# Mutations in a minibinder against guanylate kinase

The target is guanylate kinase from Bacillota.

Target sequence: MSDRGILIVLSGPSGAGKGTICAALRQQMPNLVYSVSMTTRAPRVGEEEGVSYFFRDKEEFQRLIKEDAFLEYAQVYDNFYGTPKQHVMDLLAEGKSVILEIDIQGAMQVKERFSEAVFIYIVPPSLDILSNRLRDRGTDAADVIDKRLSKASSELALAHRYDYIVVNDVLPDAVEKVASILRAEACKIKRNKEKIQYIYKQYGGKKE

Starting binder sequence: VADDPDSLEGRFFRALFRFEELEDEYVPPRGLPGDVELTPEVRARFAEVARELLALIEEGMPEALRRYLIHKLRSALGQ

The predicted pose of the binder on its target:
């Protein structure tokens, strides 16, 4: 009997460093993997089926949408991208934990379809610090900077829909906080029912 | 992650964060740098960071991170 892995969803505004945190976590945690997404985009040179993506045509992708085969999907330009539900479930059943780095729209789709996932929102230390970084070194137009800050602000307003918040000020500290969340989640009673029943039987819990 | 920012690991993750910042600004979600029209200046910034990351991978960063990143880094180099 192997322990089931945990599905983790990381989101956060631009500049929060969520992809870098994911990479650092994956180096520290050998059972933490990314999911292989499905896409309708044609393979690029060097991409490999089942490794880079699952490559499918648009007709098959749309059929899979109708069959509710995705934890989440989105359209990006003329192409679809999605997280195949069964692929994730198979990885979890193998005892691997799966990390999804997706936006709020994708995260809310996962939350609807797999509420047992752990939802973590990564934020920069403050909007003032992010704003100053963008302005102090910017050759960007002021309206571009303002649009980025407005998007970040509106995404922060939605952070209350997540399970955890992690401020990424110093990368090692942020990584340690996410790793601590995952270790604590693994200890939840609801994730350990079979183990608890086995232990309970050892203490004669059914003798009443 | 190493506490020493000048260690191999520290340098790698600082460079990775800089690459992520470029992606956040110029590349749509789930896209690659090669999927978008970039000015020569932006393309040069991607290429500079991508070369730094590839060199650090060759110095001894883990194979698991190499496979995850190599496609994105090659896309940034126009390969």
């Amino acid at each position: 009997m192997s322990d089931r892995g945990i599905l983790i969803v990381l989101s956060g505004p631009s500049g929060a460093g969520k992809g870098t945190i994911c990479a650092a976590l994956r180096q520290q945690m050998p059972n933490l993997v990314y999911s292989v997404s499905m896409t309708t985009r044609a393979p690029r040179v060097g991409e490999e089926e089942g490794v880079s993506y699952f490559f499918r045509d648009k007709e098959e992708f749309q059929r899979l949408i109708k069959e509710d085969a995705f934890l989440e999907y989105a359209q990006v330009y003329d192409n679809f991208y999605g997280t195949p539900k069964q692929h994730v479930m198979d990885l979890l059943a193998e005892g691997k934990s799966v990390i999804l780095e997706i936006d709020i729209q994708g995260a809310m789709q996962v939350k609807e379809r797999f509420s047992e996932a752990v939802f973590i929102y990564i934020v920069p230390p403050s909007l003032d610090i992010l704003s100053n970084r963008l302005r102090d070194r910017g050759t960007d137009a002021a309206d571009v900077i303002d649009k980025r800050l407005s998007k970040a602000s509106s995404e922060l307003a939605l952070a209350h829909r997540y399970d955890y918040i992690v401020v990424n000020d110093v990368l090692p500290d942020a990584v340690e906080k996410v790793a601590s969340i995952l270790r604590a989640e693994a200890c939840k009673i609801k994730r350990n029912k079979e183990k608890i029943q086995y232990i309970y039987k050892q203490y004669g819990g059914k003798k009443e | 992650v190493a506490d020493d920012p000048d260690s191999l690991e520290g340098r790698f993750f600082r460079a990775l964060f800089r690459f992520e910042e470029l992606e956040d600004e110029y590349v749509p979600p789930r896209g690659l740098p090669g999927d978008v029209e970039l000015t020569p200046e932006v393309r040069a910034r991607f290429a500079e960071v991508a070369r730094e990351l590839l060199a650090l991978i060759e110095e001894g960063m883990p194979e698991a991170l190499r496979r995850y990143l190599i496609h994105k880094l090659r896309s940034a180099l126009g390969q």

All structures and effects described here come from computational prediction, not measurement, and real binding may differ.

## Phe13Met

Phe13, in the binder's first helix, rests against target residues Thr20, Ala23, Ala24 and Leu171. With methionine here, predicted binding is far weaker, so the starting design remains the parent, the best design so far. The variant has no reliable pose. A flexible chain probably fills this largely nonpolar patch less well than a broad, rigid ring.

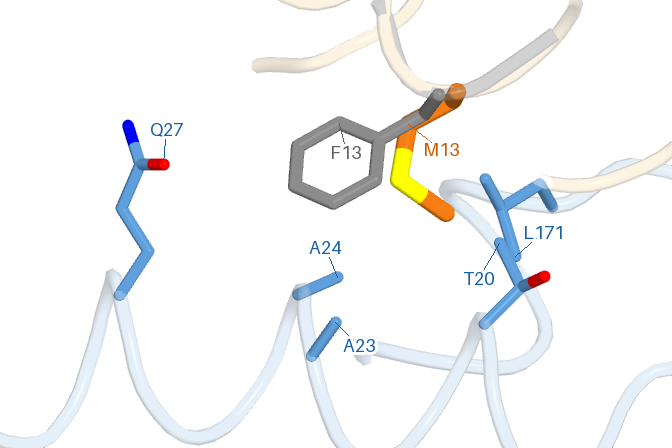
Phe13Met overlaid on the parent's pose, with the old side chain gray, the new one orange, and target Thr20, Ala23, Ala24 and Leu171 blue. Dashes in these pictures mark polar contacts in a single prediction; a bond that most other predictions lack is treated as absent in the text.

## Val1Trp and Ala2Leu

At the binder's N-terminus, Val1 contacts target Ala24, Pro172 and Val175 and makes a backbone hydrogen bond to Gln28. Binder Ala2 grazes the same proline. Enlarging both decreases predicted affinity, and the parent stays. The model cannot place the variant confidently. Crowding is plausible, but the two mutations' effects cannot be separated here.

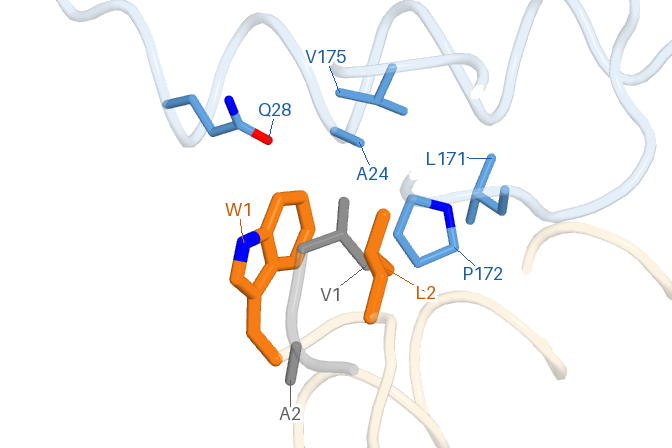
Val1Trp and Ala2Leu overlaid on the parent's pose, near target Ala24, Gln28, Pro172 and Val175.

## Val1Leu

This variant changes only Val1, beside target Ala24, Pro172 and Val175. The mutation is expected to hurt and is dropped. Again no dependable pose emerges, suggesting that compact valine suits this spot better than larger hydrophobic residues.

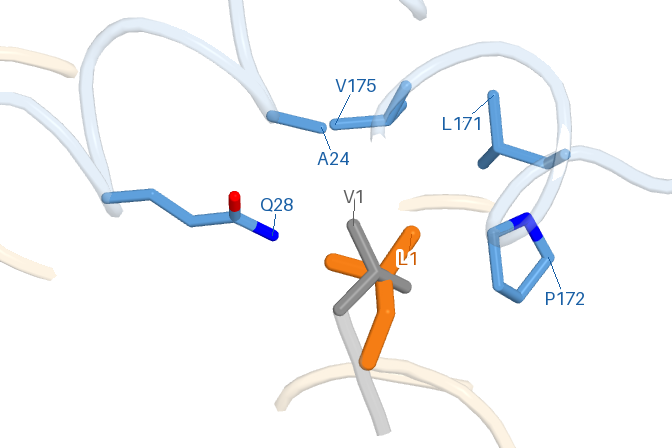
Val1Leu with target Ala24, Gln28, Pro172 and Val175.

## Asp3Arg and Ala64Ser

Asp3, in the binder's opening loop, brushes target Pro172, while Ala64, in its third helix, makes a backbone hydrogen bond to target Arg26. Predicted affinity increases, and the double mutant becomes the parent. Arg3 lies against target Pro172 and forms a salt bridge with Asp173, whereas Ser64 only skims target Arg26. Reversing the charge near an acidic residue is the likelier explanation, though neither mutation is tested alone.

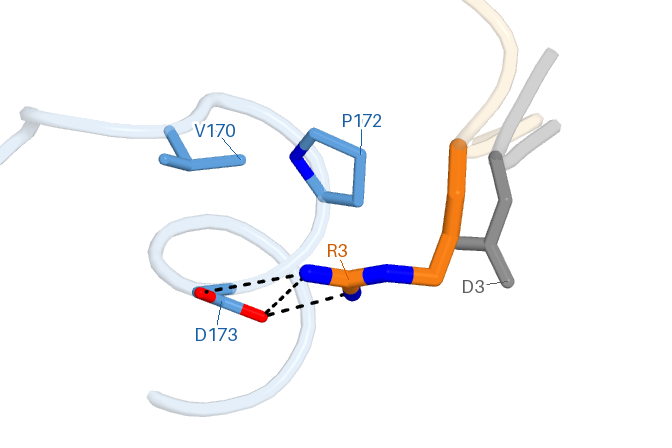
Asp3Arg with target Val170, Pro172 and Asp173.

## Leu32Phe

Binder loop residue Leu32 leans on target Arg44. Phenylalanine leaves predicted binding about the same and is not kept. The ring meets the same arginine, so its extra bulk apparently adds little.

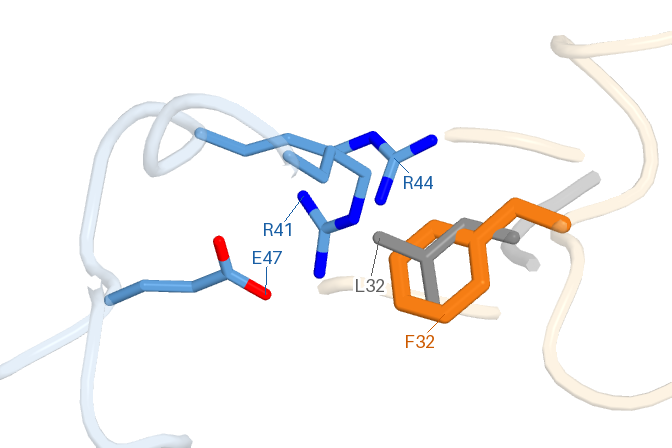
Leu32Phe with target Arg41, Arg44 and Glu47.

## Leu32Asn

Here the leucine against target Arg44 becomes a polar amide. The predicted effect is neutral, and the parent is unchanged. Asn32 makes only glancing contact with target Arg41 and Glu47, which suggests that leucine's packing contributes little.

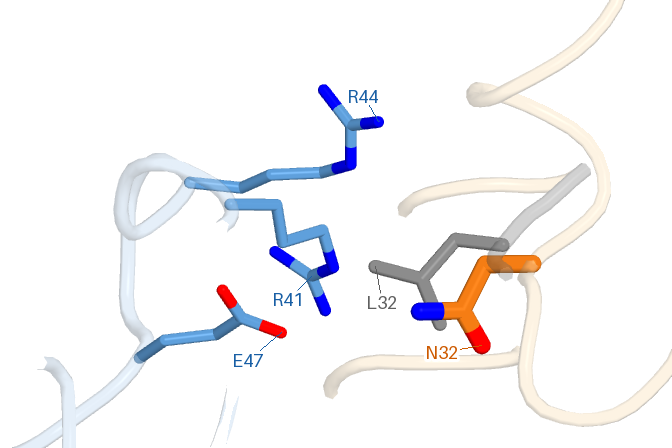
Leu32Asn with target Arg41, Arg44 and Glu47.

## Pro62Ser

Pro62, in the loop before the binder's third helix, sits against target Gln27. Predicted affinity hardly moves with serine, so proline stays. Ser62 lightly touches target Arg26 and Gln27. Neither the ring's packing nor its rigidity seems essential.

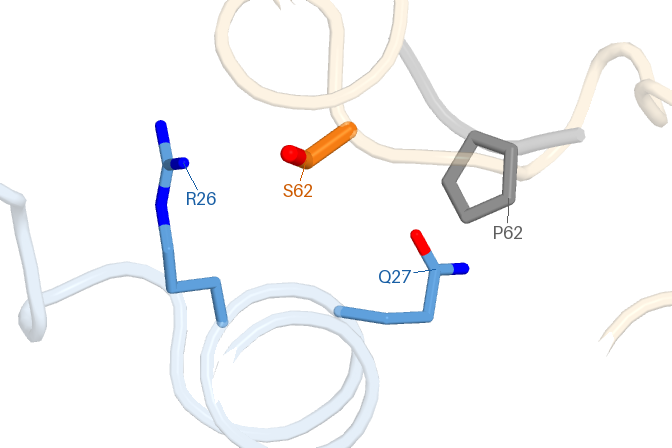
Pro62Ser near target Arg26 and Gln27, with the parent overlaid on the variant's pose.

## His71Gly

His71, in the binder's third helix, contacts target Glu47. Removing its side chain makes little difference to predicted binding, and the mutation is not retained. Gly71 has no persistent target contact, and binder Leu65 loses its contact with target Ala23. The contacts do not explain why these losses are tolerated.

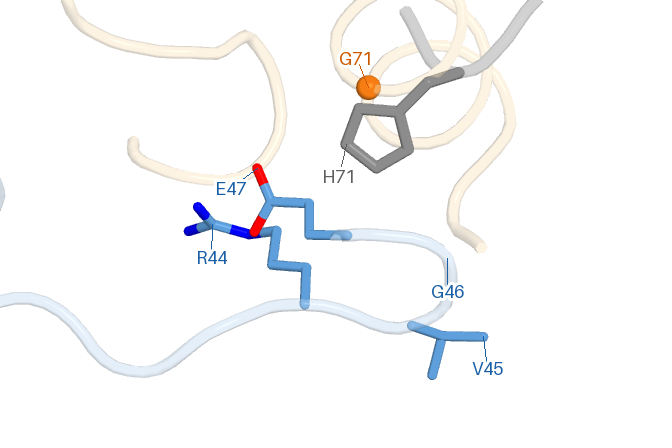
His71Gly with target Arg44, Val45, Gly46 and Glu47.

## Leu16Ile and Leu32Lys

Leu16, in the binder's first helix, touches target Thr20, and binder Leu32 touches target Arg44. The predicted effect of the pair is strongly negative, so both leucines stay. No trustworthy pose results. Isoleucine branches close to the backbone and may fit the helix poorly, while lysine may be repelled by the arginine. Either or both could be responsible.

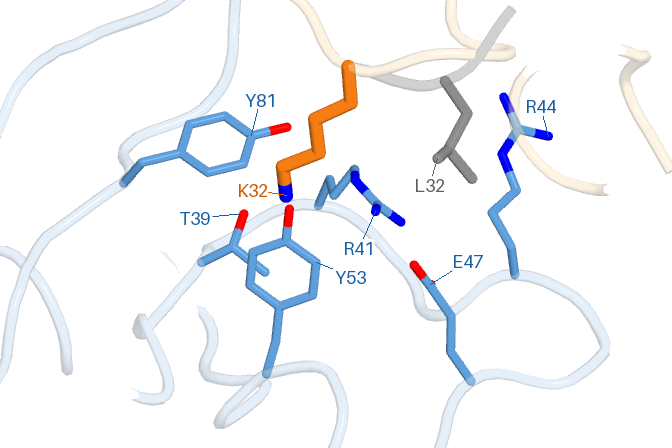
Leu32Lys overlaid on the parent's pose, near target Arg41, Arg44, Glu47 and Tyr53.

## Glu9Gln

Glu9, in the binder's first helix, hydrogen-bonds to target Gln27. Its neutral counterpart makes predicted binding much weaker and is discarded. The variant's placement is uncertain. Glutamine can also hydrogen-bond, so that contact alone does not explain the loss; the charge may strengthen the bond or stabilize the binder's helix.

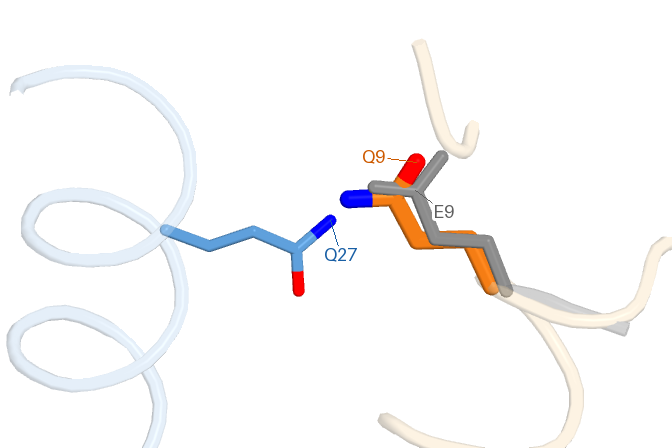
Glu9Gln overlaid on the parent's pose, beside target Gln27.

## Phe13Ile

In the current parent, Phe13 covers target Thr20, Ala23, Ala24, Gln27 and Leu171. Predicted affinity decreases sharply with isoleucine, and phenylalanine stays. As with methionine, the model finds no convincing pose. Hydrophobicity alone appears insufficient, and the ring's size and flat shape probably matter.

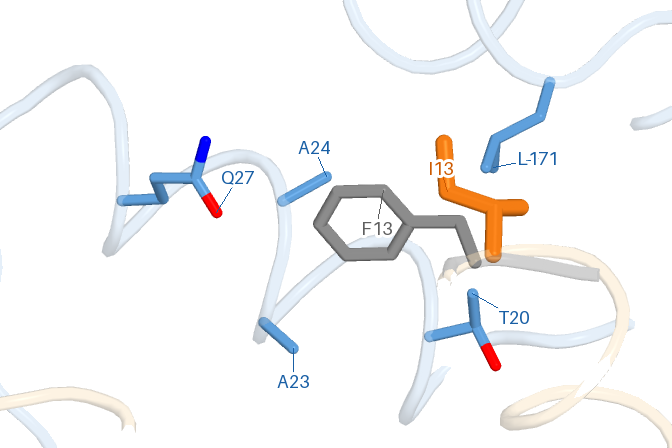
Phe13Ile overlaid on the parent's pose, with target Thr20, Ala23, Ala24, Gln27 and Leu171.

## Glu20Gln

From the binder's first helix, Glu20 nestles against target Gly17 and Gly19. It hydrogen-bonds to the target backbone at Lys18, Gly19 and Thr20 and to the Thr20 side chain, although it lies near the like-charged target Glu101. Glutamine is expected to hurt greatly and is not adopted. The variant cannot be positioned reliably. Glycine-rich loops like this one typically cradle phosphate with their backbone NH groups, so a carboxylate probably gains more here than it loses to nearby repulsion.

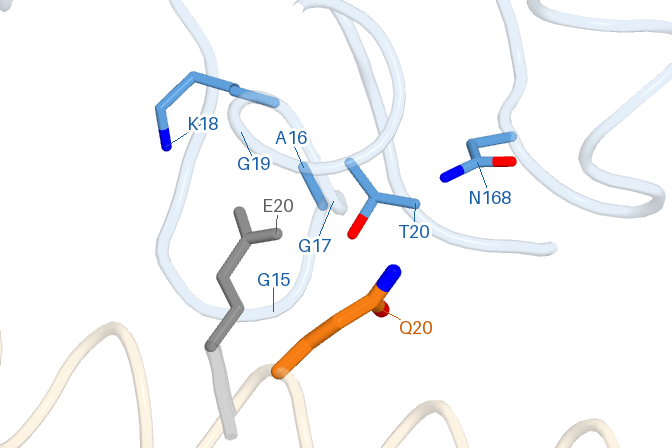
Glu20Gln with the target stretch from Gly15 to Thr20 and Asn168.

## Gly31Met

Gly31 lies in a binder loop and has no consistent contact with the target. With methionine, predicted binding is much stronger, and this variant becomes the parent. Met31 settles against target Val76 and Tyr77. Nearby, binder Gly34 gains a backbone hydrogen bond to target Arg44, and binder Asp35 a salt bridge to target Arg41. The new hydrophobic anchor may steady the whole loop.

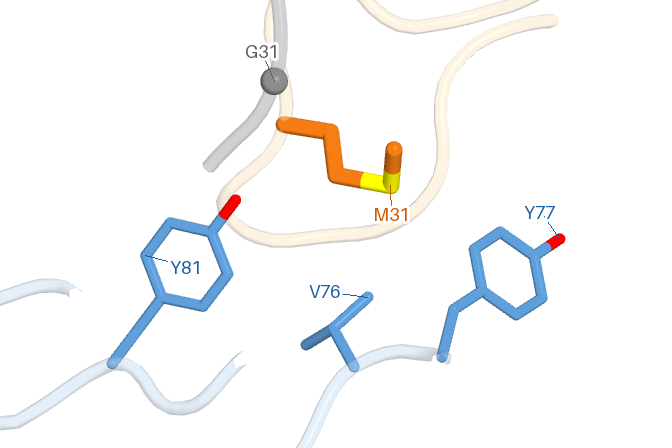
Gly31Met with target Val76, Tyr77 and Tyr81.

## Glu58Pro

Glu58, another binder loop residue, makes no lasting target contact. The predicted effect of proline is positive, and it is carried forward. Pro58 itself only grazes target Gln27, but binder Ser64 now hydrogen-bonds to target Arg26, binder Leu65 rests on that arginine, and binder His71 hydrogen-bonds to target Glu47. Proline restricts the backbone and may thereby seat the third helix better.

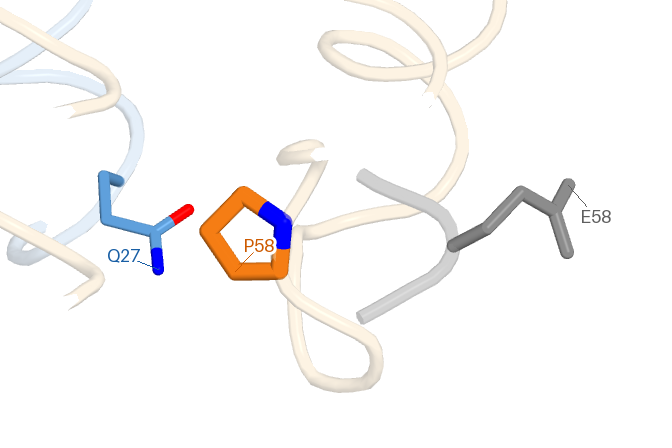
Glu58Pro near target Gln27, with the previous parent overlaid on the variant's pose.

## Met31Ile

Binder Met31, which reaches target Val76 and Tyr77, becomes a shorter, branched residue. Predicted affinity decreases steeply, so methionine remains. Ile31 contacts target Val76 and Tyr81, and the binder shifts. Its Phe13 gains contact with target Asn168 and Asp169, and its Glu20 bonds to the backbone of target Gly15, but its N-terminus loses packing against target Pro172 and Val175. Methionine's reach and flexibility may let both regions fit at once.

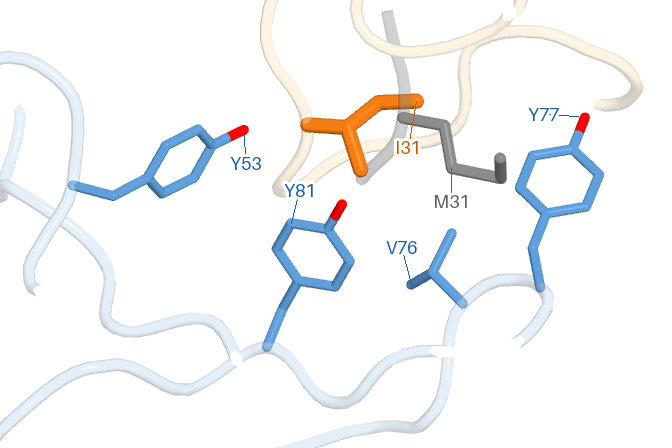
Met31Ile with target Tyr53, Val76, Tyr77 and Tyr81.

## Leu65Ala

Leu65, in the binder's third helix, spans target Ala23, Arg26 and Gln27. Trimming it to alanine makes predicted binding far weaker, and the parent stands. Ala65 reaches only the arginine, probably leaving a gap between the binder and target helices.

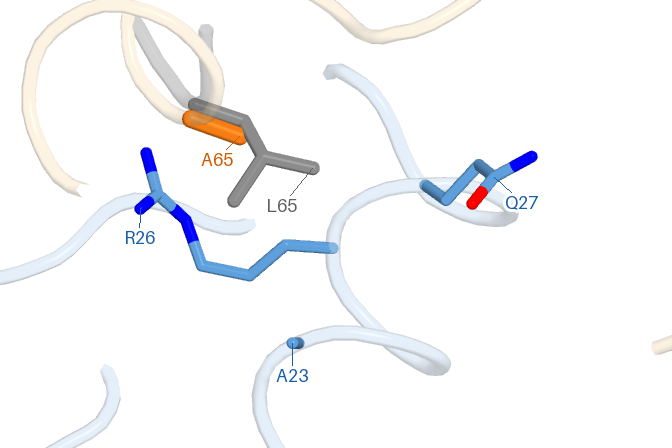
Leu65Ala with target Ala23, Arg26 and Gln27.

## Phe17Leu

Phe17, in the binder's first helix, lies against target Gly17 and Arg133. Predicted affinity is essentially unchanged with leucine, which is not carried forward. Leu17 contacts target Thr20 instead, perhaps trading one modest contact for another.

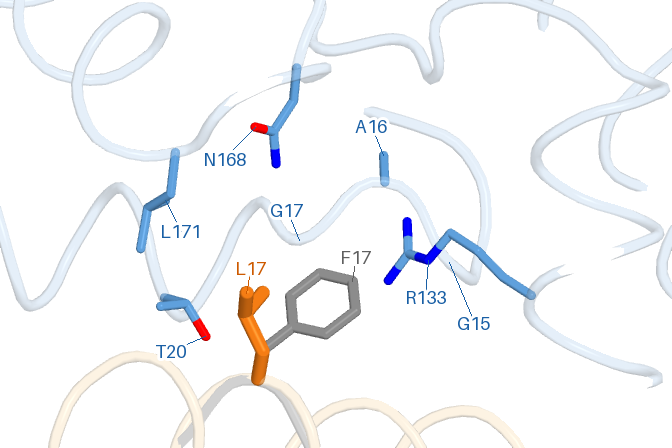
Phe17Leu with target Gly17, Thr20, Arg133 and Leu171.

## The final design and what the target wants

The best design overall carries Asp3Arg, Gly31Met, Glu58Pro and Ala64Ser. Its predicted binding is far stronger than that of the starting design, and its interface is modelled with confidence.

Final binder sequence: VARDPDSLEGRFFRALFRFEELEDEYVPPRMLPGDVELTPEVRARFAEVARELLALIPEGMPESLRRYLIHKLRSALGQ

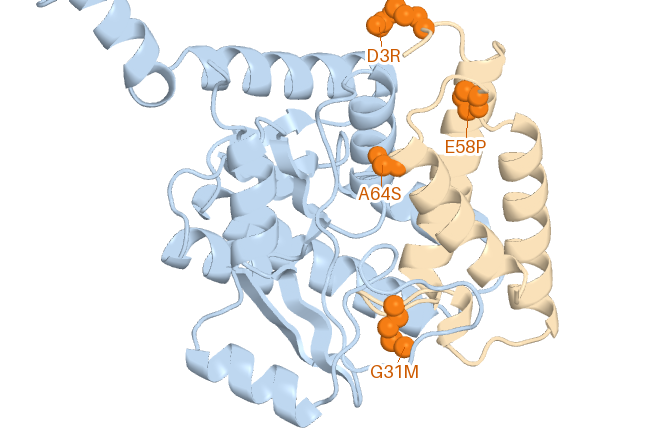
The final complex, with the target pale blue, the binder pale orange, and side chains that differ from the start as orange spheres.

The predictions favor a first helix with a carboxylate at position 20 for the target's glycine-rich loop, phenylalanine at 13 for the patch around target Ala23 and Leu171, and glutamate at 9 beside target Gln27. They also favor well-fitted hydrophobic residues elsewhere on the binder: compact valine at 1, long and flexible methionine at 31, and leucine at 65. Proline at 58 is expected to help, probably indirectly, as is the pairing of serine at 64 with arginine at 3, opposite target Asp173.

Binder positions 17, 32, 62 and 71 tolerate the single mutations tried. The predictions argue against enlarging Val1, neutralizing Glu9 or Glu20, replacing the Phe13 ring with an aliphatic chain, putting isoleucine at 31, shrinking Leu65, or combining Leu16Ile with Leu32Lys.